Side-chain choices in a minibinder against a bacterial transcriptional regulator

A surface that mixes hydrophobic and charged residues poses a chemical problem: a binder must cover the greasy parts without stranding charges away from water. This mostly helical site, on a transcriptional regulator from the Terrabacteria group, was such a surface.

Target sequence: MRTNFDDGLPIFQQIAEMFEDDILTGVYNEEEEVISTTQFAITFQINPATAVKGIALLVNEGVLYKKIGLGMYVVAKGAKLIVMKKRRERLMTIFTS

Starting 63-residue minibinder: SEAAKVAHARRAVPHYSRLHRSFLENVRRAAGTLSEEREERNREIDEEFREILEMLRRIIEAA

A model of the two together, with the target as the first chain:
């Protein structure tokens, strides 16, 4: 679910979902550099530490990876499928709990 | 709560419908240029969208 930082989820999780949506819809394709955490925080007027936390979630899930000295990139294979499977898992947890 | 789950599902259906439509449009634009492996992944992603939307609609209908 894409939101404008409502109270439904922690903000860092909403940030992660914004990147996931952009990956699913082709705003970011495989191997493309995503917006930096600094620029994202400025653009959306959020705490930089929260932006870092949201992007770190995606790195931990294997959706993004860091190129030292360059930035964050969408993984070469299967990013959209990883995103969709994680989304389905989260939704199932919400509705079966 | 059940009411909160239904409210969430009602907001989520239009959101996932828009994402799904946008994804399919992207796939259509790339038609004929993708490897068979990538085409298979795209079919799996399409199925995940359909499963999510079916689940959400059932929650709304059960309310």

All structures and binding effects described here were predicted by computation, not measured. Each mutant was made from the running best, initially the starting design, and compared with it. Mutations always refer to the binder.

Mutant 1 combined R11Y, L19Q and R41K. Arg11 had no steady partner, Leu19 lay against target Asp21, and Arg41 grazed target Gly78. It ranked far worse, and no reliable complex was predicted. Making position 19 polar may have hurt, but that mutation was not isolated.

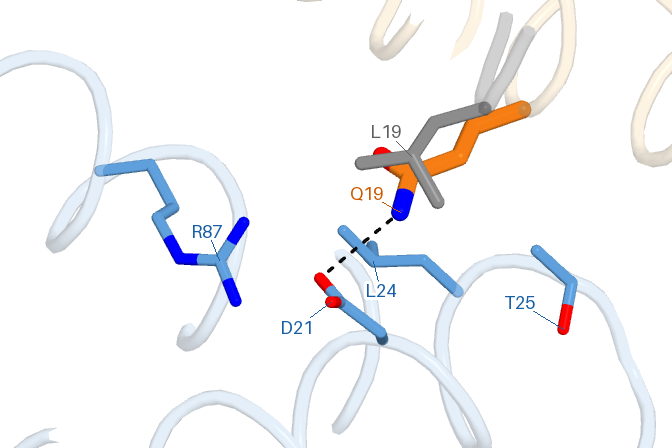
L19Q, with the old side chain gray, the new one orange, and target Asp21, Leu24, Thr25 and Arg87 blue. Here and below, any dashes link polar atoms that lie close in one sampled model; the text follows the consensus of the predictions, so the two can differ.

Mutant 2 carried H8R, replacing a histidine that rested on target Phe95. The mutation was predicted to be neutral and was not kept. Arg8 reached target Gly8 and Ile94 as well as Phe95, so extra contacts alone did not improve the ranking.

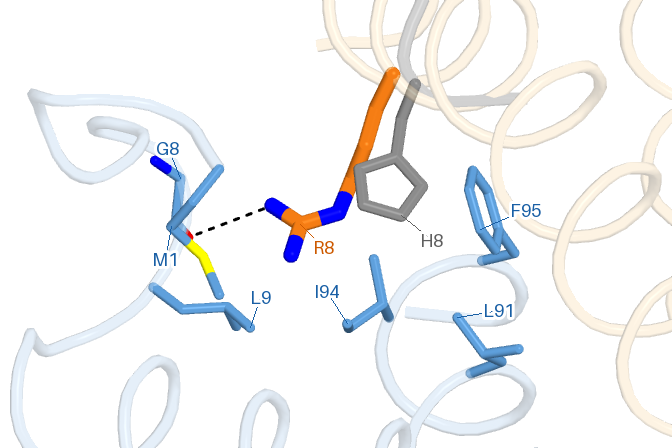
H8R beside target Gly8, Leu91, Ile94 and Phe95.

Mutant 3 carried I45V, shortening a side chain set against target Lys80 and Leu81. It ranked better and became the running best. Val45 kept both partners, while binder Phe49 gained target Leu24 and binder Ile52 gained target Arg87. Removing one carbon may have let the helix settle closer.

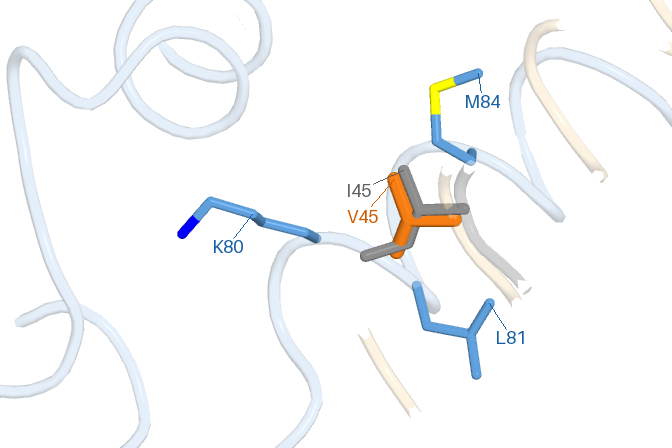
I45V with target Lys80, Leu81 and Met84.

Mutant 4 paired E44L with F49W. Glu44 had touched target Leu81, and Phe49 target Leu24 and Met84. The pair was predicted to be strongly deleterious. Both new residues kept those partners, but binder Glu48 lost a salt bridge to target Lys85, and binder Ile52 left target Arg87. The larger ring may have displaced its neighbours.

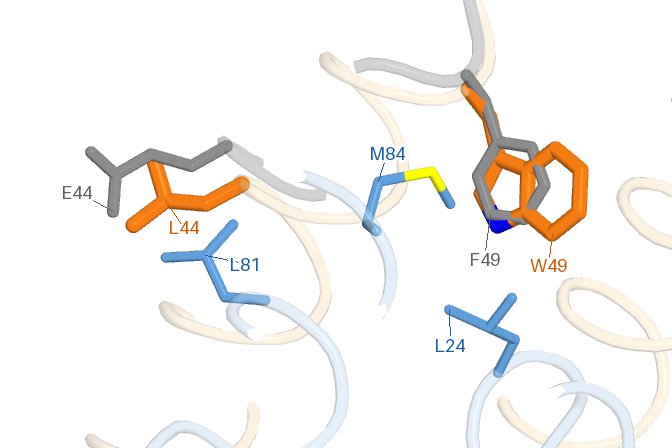
F49W and E44L near target Leu24, Leu81 and Met84.

Mutant 5 introduced L19Y, E37Y and R38I. Leu19 had met target Asp21, while Glu37 and Arg38 formed salt bridges with target Lys77 and Glu30, respectively. It ranked far worse and could not be placed confidently. Removing the charge pairs or crowding position 19 could explain this.

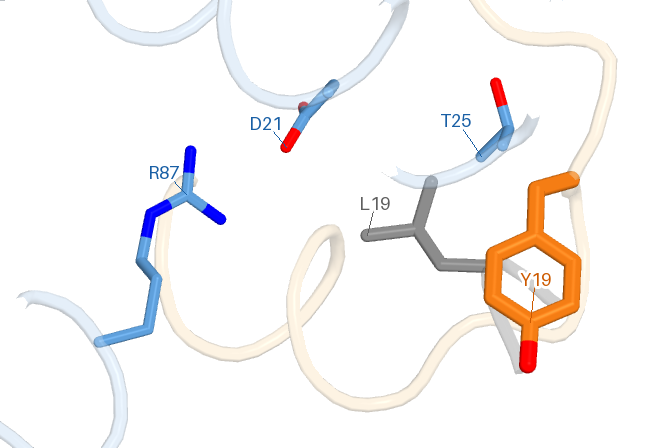
L19Y with target Asp21, Thr25 and Arg87.

Mutant 6 joined E48P and F49Y. Both original residues touched target Met84; Glu48 also paired with target Lys85 and Arg88, and Phe49 met target Leu24. The prediction was strongly deleterious. Tyr49 hydrogen-bonded to the backbone of target Leu24, but Pro48 made no salt bridges, and packing farther along the helix thinned. Proline, lacking a backbone NH, plausibly distorted that helix.

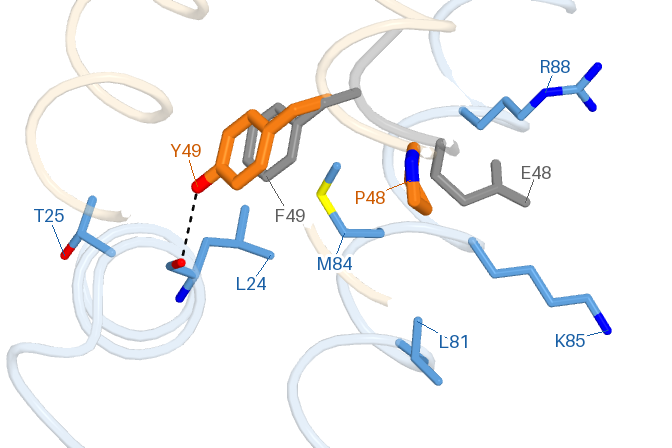
E48P and F49Y facing target Leu24, Met84, Lys85 and Arg88.

Mutant 7 contained E51D and I59L. Glu51 had formed a salt bridge with target Arg88, and Ile59 touched target Phe95. It ranked about the same, leaving the running best unchanged. Asp51 and Leu59 preserved those interactions, suggesting some tolerance of shape when chemistry was conserved.

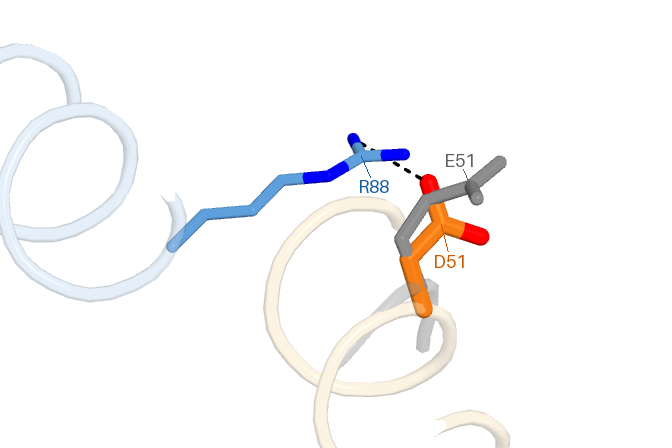
E51D beside target Arg88.

Mutant 8 combined L19Y, F23Y and E37Q, at residues that had contacted target Asp21, Lys80 and Lys77, respectively. It ranked far worse, with no dependable binding mode. Like mutant 5, it introduced Tyr19 and removed the Glu37 charge, so either was a plausible cause.

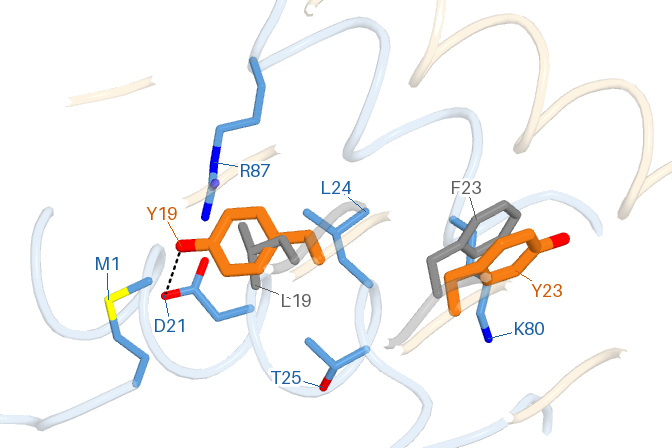
L19Y and F23Y near target Asp21, Leu24, Thr25 and Lys80.

Mutant 9 paired I52N with I59V. Ile52 had nestled among target Arg87, Arg88 and Leu91, and Ile59 against target Phe95. Together they were predicted to be strongly deleterious. Val59 kept its partner, but Asn52 lost Arg87, and binder Tyr16 lost both Arg87 and Leu91. A polar amide probably suited this enclosed, largely nonpolar spot poorly.

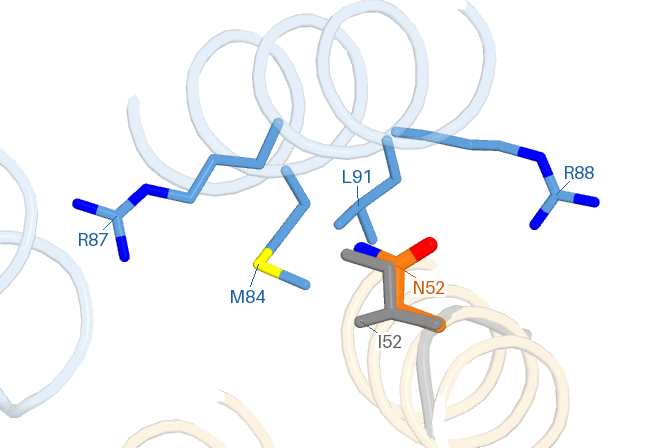
I52N among target Met84, Arg87, Arg88 and Leu91.

Mutant 10 introduced E48D, F49Q and M55E. On the target, Glu48 had engaged Met84, Lys85 and Arg88; Phe49, Leu24 and Met84; and Met55, Leu91 and Met92. The ranking was far worse. Asp48 lost Lys85, Gln49 lost Leu24, and Glu55 only brushed Met92. Replacing hydrophobic cover with polar groups was the likely cost.

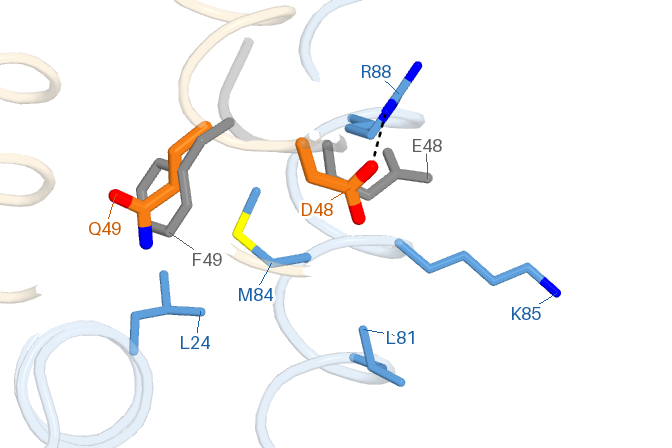
E48D and F49Q with target Leu24, Met84, Lys85 and Arg88.

Mutant 11 carried K5W, V45I and F49R. Lys5 had contacted target Phe95 and Ser97, Val45 target Lys80 and Leu81, and Phe49 target Leu24 and Met84. It ranked far worse and yielded no trustworthy complex. Besides reversing mutant 3, it put a charge at a hydrophobic contact, which may have been costly.

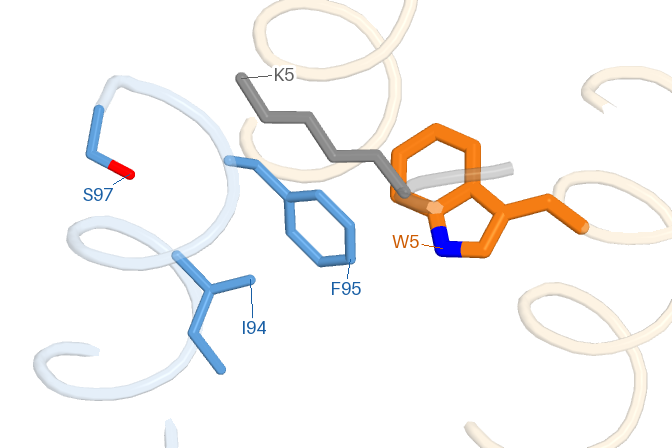
K5W, laid onto the earlier design's pose, near target Ile94, Phe95 and Ser97.

Mutant 12 joined S22G and F23W. Ser22 had rested on target Thr25, and Phe23 on target Lys80. The pair was predicted to be beneficial, and both were carried forward. Gly22 scarcely reached Thr25, but Trp23 spanned target Leu24 and Lys80, while binder Phe49 released Leu24. Binder Asn26 now met target Thr25 and Gly26 and hydrogen-bonded to target Asn29. A broader ring beside a smaller neighbour may have improved the fit.

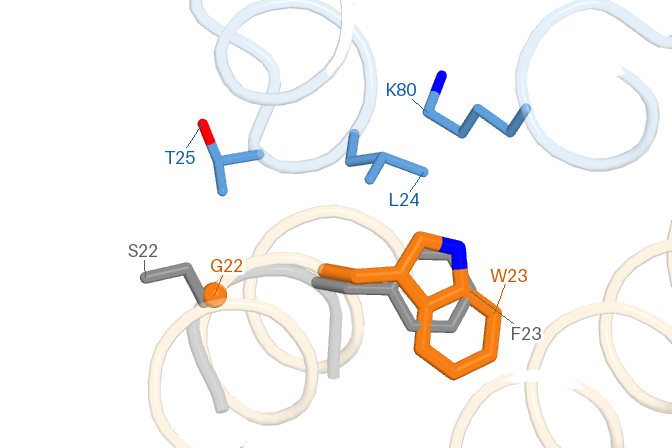
F23W and S22G beside target Leu24, Thr25 and Lys80.

Mutant 13 contained K5F and I59F. Both original residues touched target Phe95, and Lys5 hydrogen-bonded to the backbone of target Ser97. It ranked worse. Both new rings met Phe95, and Phe5 added target Ile94, but the hydrogen bond disappeared. Added aromatic bulk apparently did not compensate.

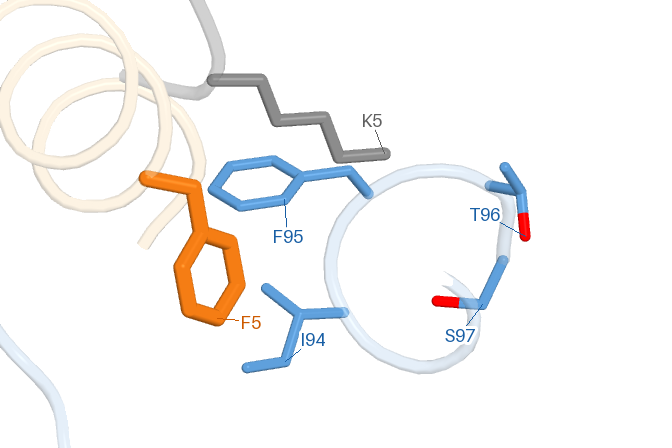
K5F with target Ile94, Phe95, Thr96 and Ser97.

Mutant 14 carried E48R, reversing a charge that lay against target Met84 and paired with target Lys85 and Arg88. The effect was predicted to be neutral, and the running best stood. Arg48 still touched Met84 but sat near the like charge of Arg88, suggesting that the salt bridges had contributed little overall.

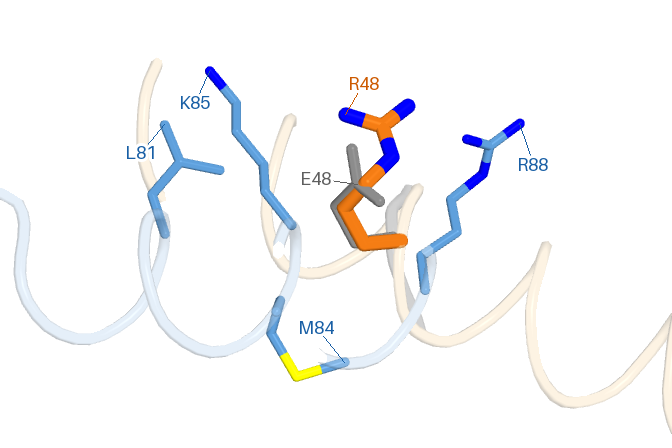
E48R facing target Leu81, Met84, Lys85 and Arg88.

Mutant 15 combined H8L, A12D and H15K. His8 had touched target Phe95, Ala12 had no consistent contact, and His15 hydrogen-bonded to target Asp21. It ranked far worse, with no confident placement. Losing the histidine interactions or adding charge at position 12 may have mattered; the contacts could not settle which.

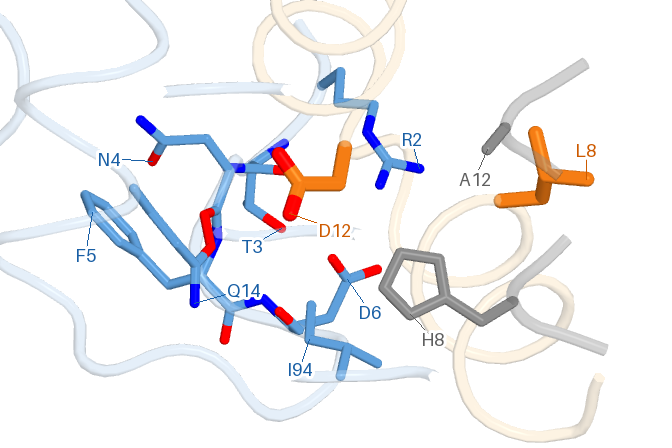
H8L and A12D, laid onto the earlier design's pose, near target Phe5, Asp6, Gln14 and Ile94.

Mutant 16 introduced W23M, R41Y and I52R. Trp23 had covered target Leu24 and Lys80, Arg41 skimmed target Lys77 and Gly78, and Ile52 met target Arg87, Arg88 and Leu91. The combination was predicted to be strongly deleterious. Tyr41 gained packing and backbone hydrogen bonds around target Lys80, but Met23 made only glancing contact and Arg52 approached the positive Arg88. The binder shifted, and its His8 and Ala9 left target Phe95. Repulsion and lost packing probably outweighed the gains.

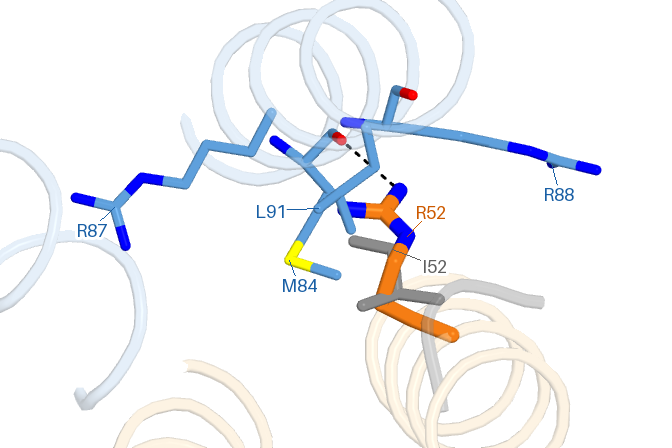
I52R among target Met84, Arg87, Arg88 and Leu91.

Mutant 17 combined E48I, L56A and I59V. Glu48 had engaged target Met84, Lys85 and Arg88, while Leu56 and Ile59 touched target Phe95. It ranked better and became the running best. Ile48 lay against the same partners without salt bridges, and Ala56 and Val59 retained Phe95. Binder Lys5 gained target Ile94, and binder His8 gained target Leu91 as binder Met55 lost it. Nonpolar packing at 48 or extra room around Phe95 may have helped, though neither was isolated.

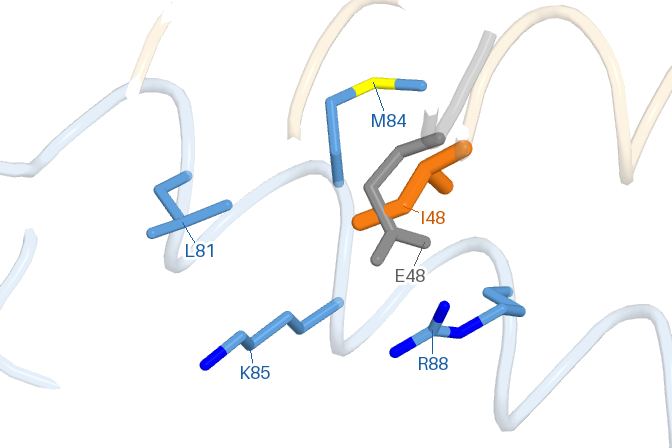
E48I with target Leu81, Met84, Lys85 and Arg88.

Mutant 17 was the overall best. Carrying S22G, F23W, I45V, E48I, L56A and I59V, it ranked far better than the start and had a confidently predicted interface.

Final sequence: SEAAKVAHARRAVPHYSRLHRGWLENVRRAAGTLSEEREERNREVDEIFREILEMARRVIEAA

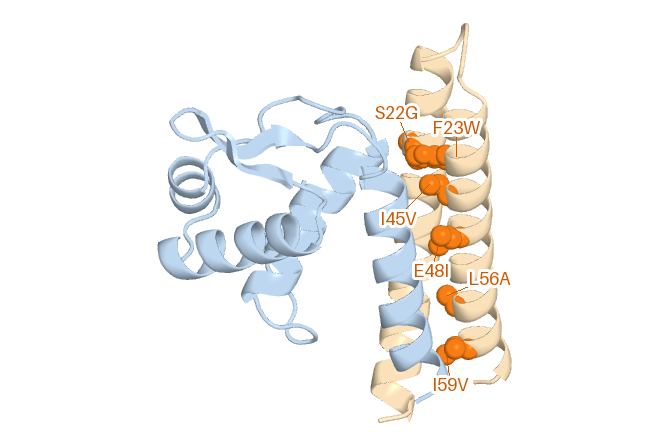
The final complex, with the target pale blue, the binder pale orange, and side chains differing from the start as orange spheres.

The predictions favored a hydrophobic binder face with carefully sized side chains: Trp23, beside Gly22, over target Leu24 and Lys80; Val45 against target Lys80 and Leu81; Ile48 and Phe49 on target Met84; Ile52 among target Arg87, Arg88 and Leu91; Met55 on target Met92; and small Ala56 and Val59 around target Phe95. The target's lysines and arginines seemed to offer useful packing surfaces as well as charges. The favored design also held hydrogen bonds from binder Lys5, His15, Tyr16 and Asn26.

The predictions disfavored polar or charged replacements at binder positions 49, 52 and 55, proline within the helix, extra aromatic bulk at 5, 49 and 59, and replacement of Leu19. These warnings all came from combined mutations, so each remained an inference.